Antibody Fv variants against a DUF982 domain-containing protein

The target was a DUF982 domain-containing protein from the Rhizobium/Agrobacterium group.

Target sequence: MTEEDFCRRFITQIELLCSDGRKPFGLVPRWYAMVVASRYWRECGQDGMSPEECAIEDSAYWEDDRRP

Starting Fv, numbered sequentially along each chain: VH: QVQLVQSGAEVKKPGASVKVSCKAFGYIFILLSIHWVRQAPGQGLEWVGWIVPRTGFTKYAQKFQGRVTMTRDTSISTAYMELSRLRSDDTAVYYCARLNGFPLGRWLDVWGQGTMVTVSS VL: DIQMTQSPSSVSASVGDRVTIACRASQDIGSDLNWYQQRPGKAPQLLIYAASNLHSGVPSRFSGSGSGTDFTLTINSLQPEDFATYYCQQTFDTPWTFGGGTKLEIK

In silico complex, binder last:
């Protein structure tokens, strides 16, 4: 998988996770996803973690009550 | 209170293996990644690798690839690091640390107390 | 791997002094730079994240600045509890390398 293909699928998955109106850190979902996608490619996408798995993992960091 | 509590000090001979545990308290263990960092006596910090507790995904620094295995048991909120074929230069304090993230960054916000591993003949 | 070069390796200072510690990355890392404080015999503690943001509970006398390759930690009005070793860390790309550390000692 290329970085370009990874980032495209990652962005799509972030948008899907936000289909109910959630905003990652209060940001527009697509803009947020475009900013962080290449980071996820470097962190785990190159090593076989799917774009969809990375997006789900990222969503764990959106809620303040998960991090005291 | 959020904290990470590690297993006690270990003394090993060259060629042996060591497995260090890191138990999480005060937060939902599967939501945040656990990183391992070591520090040889009188030296700086060295990143070893990380594990995603929800999936078991791991990534290791190339230096440790083939000798380190990181695992977790989500039922007891515990991460593990096992280092095999120990050498004297593996003598260090091994820390676990929790990853936190703001949209444009990553940082280790909570650290375990460290586990001293001494490798001596 | 991204190399992080910290300077100075040690510094002696007095309570009340202003201290500046530098960290240089071998490539552009944007703002993906953290600072940790490690007191003797203790685990590191997060001080500053994303180059310039103070972690919760960190006194305002600490500040961070920089982007790209050159970063600075500044401690204004040094206090007795600030005598420790300071590490920078990049989180742009794995392995997430640390600087060599700066030991701050009381004069």
């Amino acid at each position: 998988m290329t970085e370009e293909d990874f980032c495209r699928r990652f962005i799509t998955q972030i948008e899907l996770l936000c289909s109910d109106g959630r905003k990652p850190f209060g940001l527009v979902p697509r803009w947020y996803a475009m900013v962080v996608a290449s980071r996820y490619w470097r962190e785990c996408g190159q090593d076989g973690m799917s774009p969809e798995e990375c997006a789900i993992e990222d969503s764990a960091y959106w809620e303040d009550d998960r991090r005291p | 209170q959020v904290q990470l509590v590690q297993s006690g000090a270990e003394v090993k001979k060259p060629g042996a293996s060591v497995k260090v545990s890191c138990k999480a308290f005060g937060y939902i263990f599967i939501l945040l990644s656990i990183h391992w960092v070591r520090q040889a006596p009188g030296q700086g910090l060295e990143w070893v690798g990380w594990i995603v507790p929800r999936t078991g995904f791991t990534k290791y620094a190339q230096k440790f690839q083939g000798r380190v295995t990181m695992t977790r048991d989500t039922s007891i909120s515990t991460a593990y690091m096992e280092l095999s074929r120990l050498r004297s230069d593996d003598t260090a304090v091994y820390y676990c640390a929790r990853l936190n993230g703001f949209p444009l960054g990553r940082w280790l916000d909570v650290w375990g107390q460290g586990t001293m591993v001494t490798v001596s003949s | 791997d991204i190399q992080m070069t910290q300077s100075p390796s040690s510094v002696s200072a007095s309570v009340g002094d202003r201290v500046t510690i530098a960290c240089r990355a071998s490539q552009d890392i944007g703002s993906d730079l953290n600072w940790y404080q490690q007191r003797p015999g203790k685990a590191p503690q997060l001080l500053i994240y994303a180059a310039s943001n103070l972690h919760s509970g960190v006194p305002s006398r600490f500040s961070g600045s920089g982007s790209g390759t050159d970063f600075t930690l500044t401690i204004n009005s040094l206090q007795p509890e600030d005598f420790a070793t300071y590490y920078c860390q990049q989180t742009f790309d794995t392995p997430w390398t640390f600087g060599g550390g700066t030991k701050l000692e009381i004069k």

All structures were computer models, and effects on binding were predicted from them rather than measured.

1. Heavy-chain L32K, in CDR-H1, was favored by the calculation and became the parent. Leucine had rested against target Y61 and R67, whereas lysine kept only Y61. The pose shifted, and heavy-chain V2, L99 and N100 lost their interactions with target P68, Y61 and R67, respectively. These losses did not explain the gain, though a positive charge may have suited the nearby target D65.

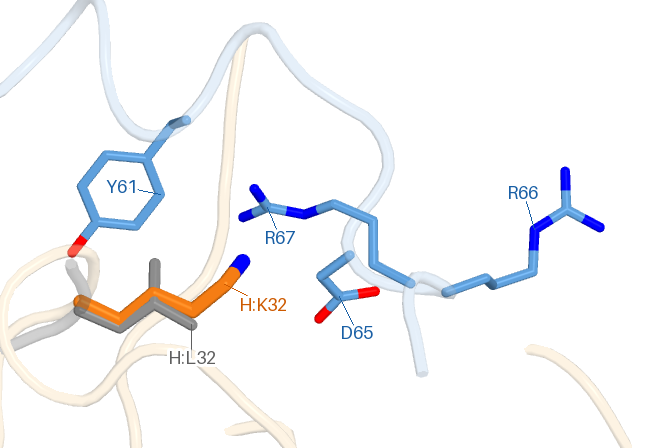
Heavy-chain L32K, with the old side chain in gray, the new one in orange and target Y61, D65, R66 and R67 in blue. Only one of the repeated predictions is pictured each time, with dashes for its possible hydrogen bonds; the text goes by what most predictions agree on, which may be fewer bonds.

2. The calculation disfavored heavy-chain K32F, so lysine stayed. Phenylalanine preserved the contact with target Y61 and also reached target R66. The added packing apparently did not make up for removing a flexible, positively charged side chain.

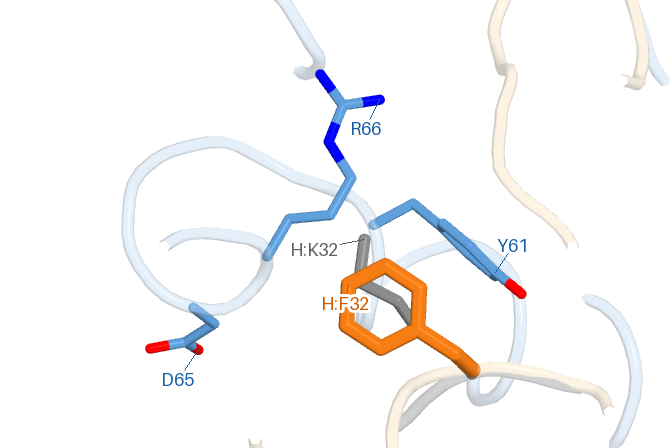
Heavy-chain K32F with target Y61, D65 and R66.

3. Heavy-chain K32H was disfavored relative to the parent. Histidine lay against target Y61 as lysine had, and heavy-chain R54 gained packing with target E57, so the contacts offered no clear cause. Leucine, phenylalanine and the mostly neutral histidine had all trailed lysine, which suggested that charge mattered here.

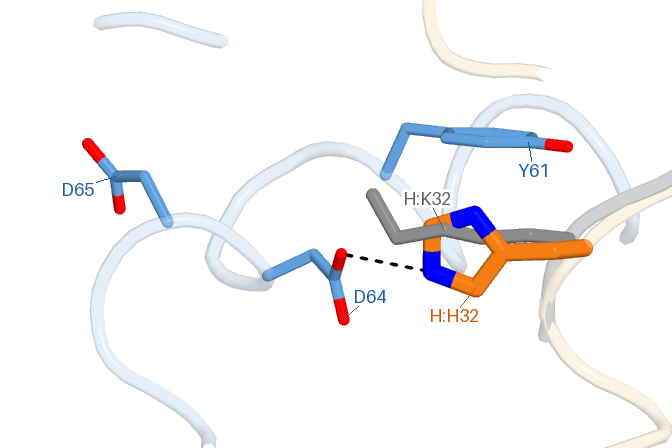
Heavy-chain K32H with target Y61, D64 and D65.

4. Heavy-chain R106S, in CDR-H3, was strongly disfavored. Arginine had formed a salt bridge with target E43 and packed against both E43 and the like-charged target R39, while serine only grazed R39. The pose moved, and despite some new packing elsewhere, heavy-chain K32 and S33 lost their hold on target Y61. The long, basic side chain probably helped to position the Fv.

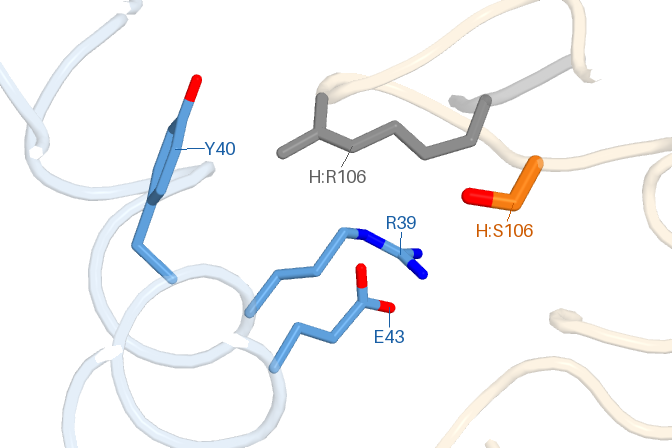
Heavy-chain R106S with target R39, Y40 and E43.

5. Heavy-chain L31N, in CDR-H1, was favored and carried forward. Both side chains sat against target A60, so the contacts left the improvement unexplained. A small polar amide may have been better suited than leucine to a position with only an alanine to cover.

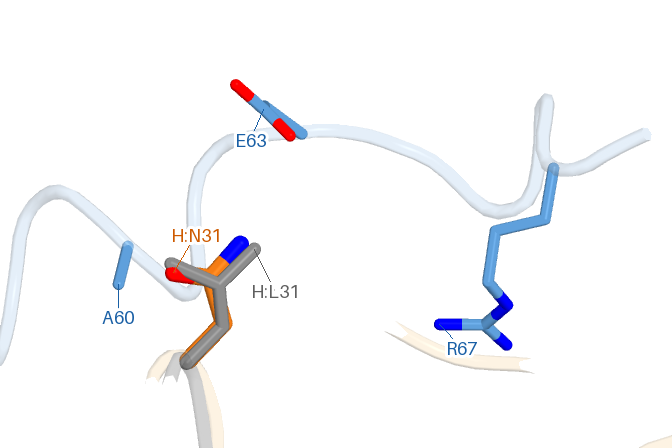
Heavy-chain L31N with target A60, E63 and R67.

6. This round tried heavy-chain K59Y in CDR-H2, which the calculation disfavored. Lysine had made a salt bridge with target D47 and hydrogen bonds to the backbone of target R42 and E43. Tyrosine merely brushed E43 and D47. A site lined with carboxylate and carbonyl oxygens seemed to prefer the charged amine, which the parent kept.

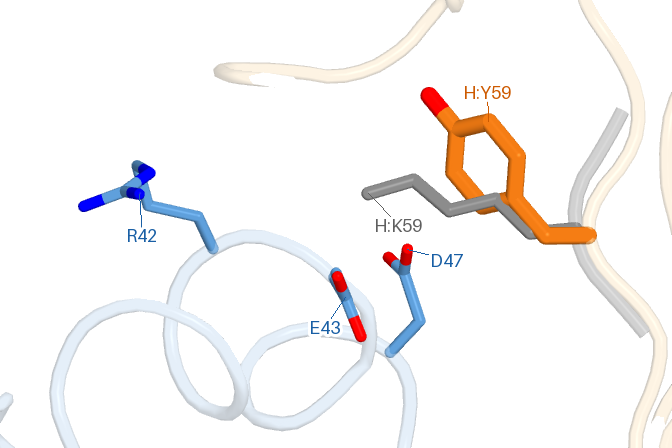
Heavy-chain K59Y with target R42, E43 and D47.

7. The calculation was essentially indifferent to heavy-chain N100S in CDR-H3, and the change was not kept. Asparagine and serine each made only glancing contact with target Y61. The backbone of light-chain T91 gained a hydrogen bond to target R39, without evident benefit.

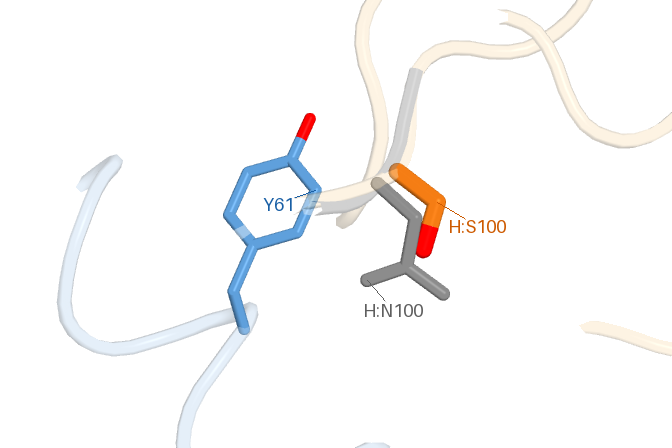
Heavy-chain N100S with target Y61.

8. Heavy-chain I30P and S33D in CDR-H1, combined with light-chain F92Y in CDR-L3, were disfavored. Proline, like isoleucine, hardly reached target E57, and tyrosine reproduced phenylalanine's contacts with target R42. Aspartate kept the backbone hydrogen bond to target Y61 but put a negative charge beside E57. Elsewhere, heavy-chain R54 gained packing with E57 and heavy-chain V52 came away from target M49. Repulsion was a plausible cause, although none of the changes was tested alone.

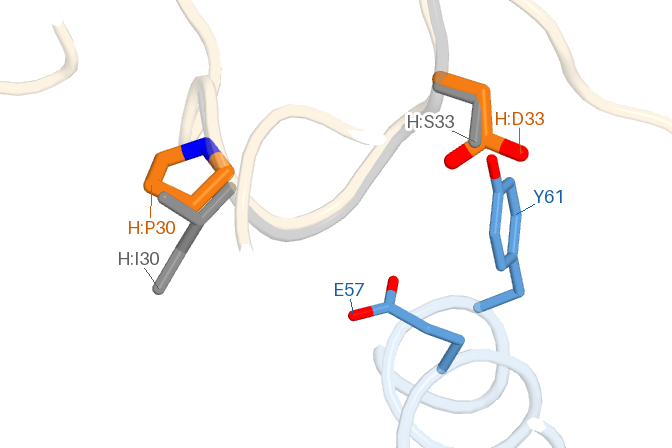
Heavy-chain S33D and I30P with target E57 and Y61.

9. Heavy-chain F102N, in CDR-H3, was favored by the calculation and entered the parent. Phenylalanine had nestled among target F25, Y40 and Y61. Asparagine retained only the F25 packing, but its backbone and that of heavy-chain P103 now hydrogen-bonded to target R39. These bonds may have outweighed the losses, which included the salt bridge from light-chain D32 to R39 and the hydrogen bond from heavy-chain K59 to the target E43 backbone.

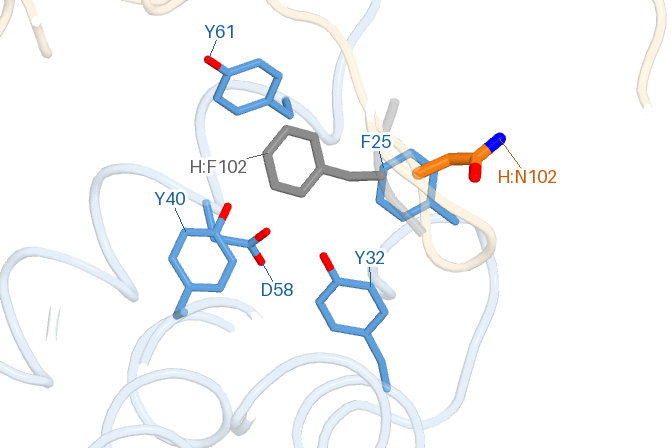
Heavy-chain F102N with target F25, Y32, Y40, D58 and Y61.

10. Heavy-chain R106S, repeated on the updated parent, was again disfavored, though less severely than in round 4. Arginine had supplied a salt bridge to target E43 and a hydrogen bond to target Y40, while serine scarcely reached target R39 and E43. In both backgrounds, pairing with E43 appeared to be worth the closeness to the positive R39.

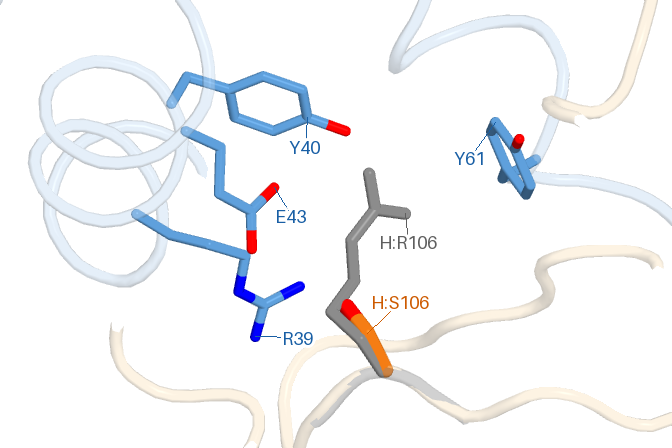
Heavy-chain R106S with target R39, Y40, E43 and Y61.

11. Heavy-chain R54N and N102K, together with light-chain F92K, were heavily disfavored. In CDR-H2, asparagine gave up arginine's salt bridge to target E57. In CDR-H3, lysine only skimmed target F25 and D65, and the backbone bonds from heavy-chain positions 102 and 103 to target R39 disappeared. Light-chain K92 traded packing and a backbone hydrogen bond with target R42 for a close approach of like charges. New contacts elsewhere, including a hydrogen bond from heavy-chain S33 to E57, evidently did not compensate. The penalty could not be assigned to any one change.

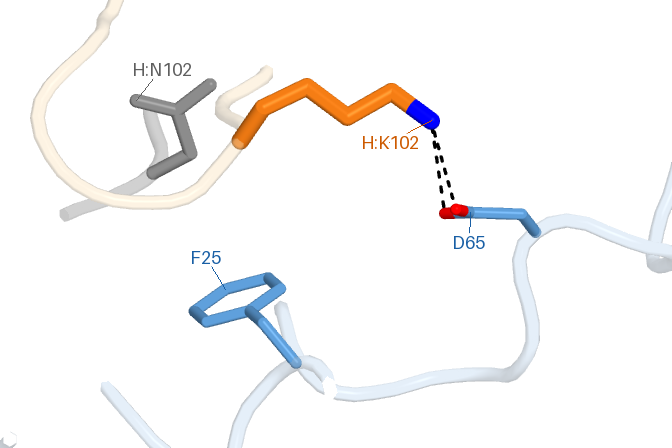
Heavy-chain N102K with target F25 and D65.

12. The round combined heavy-chain S33E, R54I and F57V, and the calculation disfavored it by a wide margin. Glutamate pressed its negative charge against target E57, while isoleucine removed the salt bridge to that residue. In CDR-H2, phenylalanine had covered target C44, D47 and M49, but the smaller valine reached only M49. Heavy-chain V52, K59 and N102 also lost interactions. Poorer charge matching and thinner packing probably both contributed.

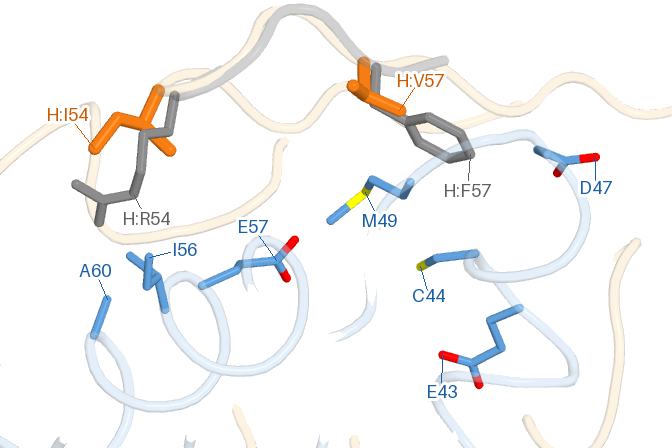
Heavy-chain F57V and R54I with target E43, C44, D47, M49, I56, E57 and A60.

13. Light-chain G30R, in CDR-L1, was neither favored nor disfavored, and the parent kept glycine. That glycine had made no consistent contact with the target, and arginine added only a positive charge near target R42. A backbone hydrogen bond to target R39 passed from heavy-chain P103 to heavy-chain G105, perhaps an even exchange.

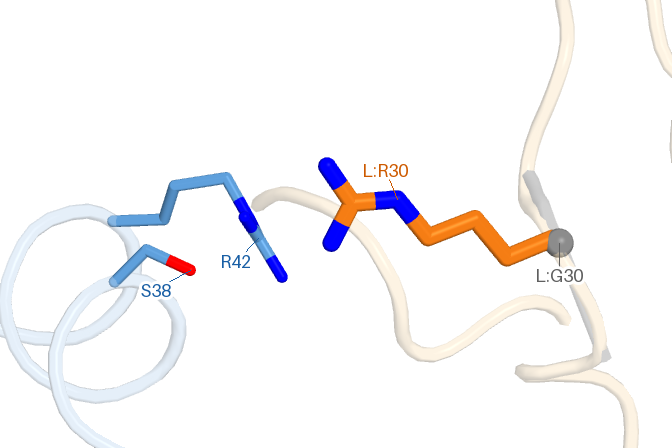
Light-chain G30R with target S38 and R42.

14. Heavy-chain R98G, L99F and N100Y, consecutive changes in CDR-H3, were disfavored as a set. Glycine dropped a marginal contact with target D65, phenylalanine packed more fully against target Y61, and tyrosine remained at the fringe of Y61. Heavy-chain V2, G26 and I28 picked up contacts along target D65 to R67. However, heavy-chain N102 and P103 lost their backbone bonds to target R39, and light-chain W96 left target E43. The contacts near the target's C-terminus seemed a poor substitute.

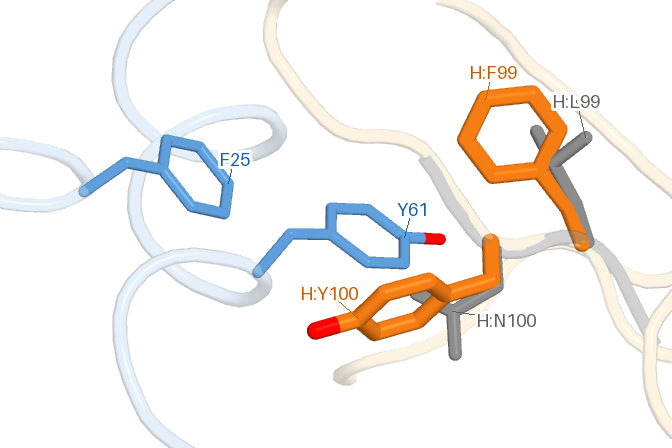
Heavy-chain N100Y and L99F with target F25 and Y61.

15. Heavy-chain S33G, T55N and G101R, one in each heavy-chain CDR, were favored by the calculation and retained. G33 preserved the backbone hydrogen bond to target Y61, and N55, like threonine, was only loosely associated with target M49 and E53. At heavy-chain position 101, glycine had done little, whereas arginine formed a salt bridge with target E43, hydrogen-bonded to target Y40 and lay against Y40 and Y61. Heavy-chain R106 also came close to the like-charged target R42. The new arginine was the likeliest source of the gain, but no variant isolated it.

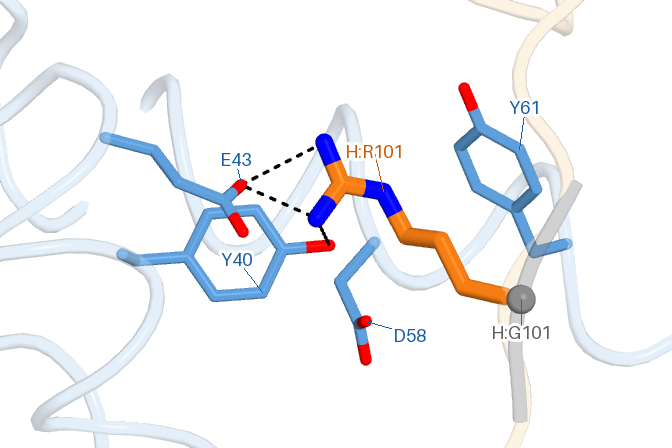
Heavy-chain G101R with target Y40, E43, D58 and Y61.

The round 15 design was the best overall and was strongly favored over the start, with a confidently predicted interface. It carried heavy-chain L31N, L32K, S33G, T55N, G101R and F102N, and its light chain was unchanged.

Final Fv: VH: QVQLVQSGAEVKKPGASVKVSCKAFGYIFINKGIHWVRQAPGQGLEWVGWIVPRNGFTKYAQKFQGRVTMTRDTSISTAYMELSRLRSDDTAVYYCARLNRNPLGRWLDVWGQGTMVTVSS VL: DIQMTQSPSSVSASVGDRVTIACRASQDIGSDLNWYQQRPGKAPQLLIYAASNLHSGVPSRFSGSGSGTDFTLTINSLQPEDFATYYCQQTFDTPWTFGGGTKLEIK

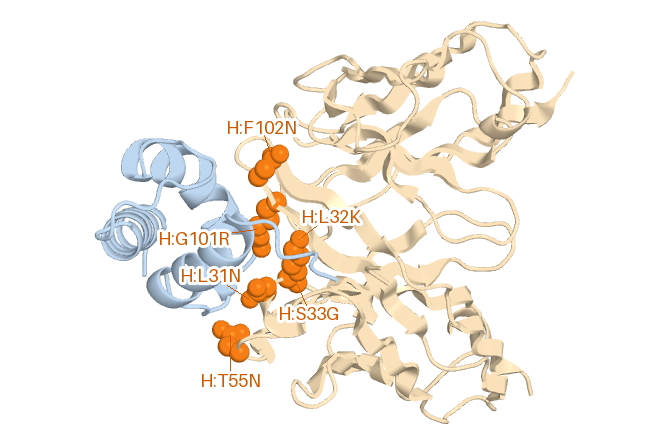
The final complex, with the target in pale blue, the Fv in pale orange and side chains that differ from the start as orange spheres.

Overall, the predictions favored long, basic side chains facing the target's acidic residues. In the final model, heavy-chain R101 and R106 paired with target E43, heavy-chain K59 with target D47, heavy-chain R54 with target E57, and heavy-chain K32 with target D65. Single changes supported K32, K59 and R106, while the evidence for R54 and R101 came from combinations.

Around these salt bridges, the favored design had aromatic packing from heavy-chain F57 against target C44, D47 and M49, and from light-chain F92 and W96 against target R42 and E43, respectively. It used backbone hydrogen bonds from heavy-chain position 33 to target Y61 and from heavy-chain N102 and P103 to target R39. Asparagine was preferred to the original hydrophobic residues at heavy-chain positions 31 and 102.

The predictions argued against replacing the basic anchors with neutral residues, or adding aromatic bulk simply for more contact. Less certainly, since these changes came in groups, they also argued against an acid at heavy-chain 33 beside target E57, a small residue at heavy-chain 57, and lysine at light-chain 92 beside target R42.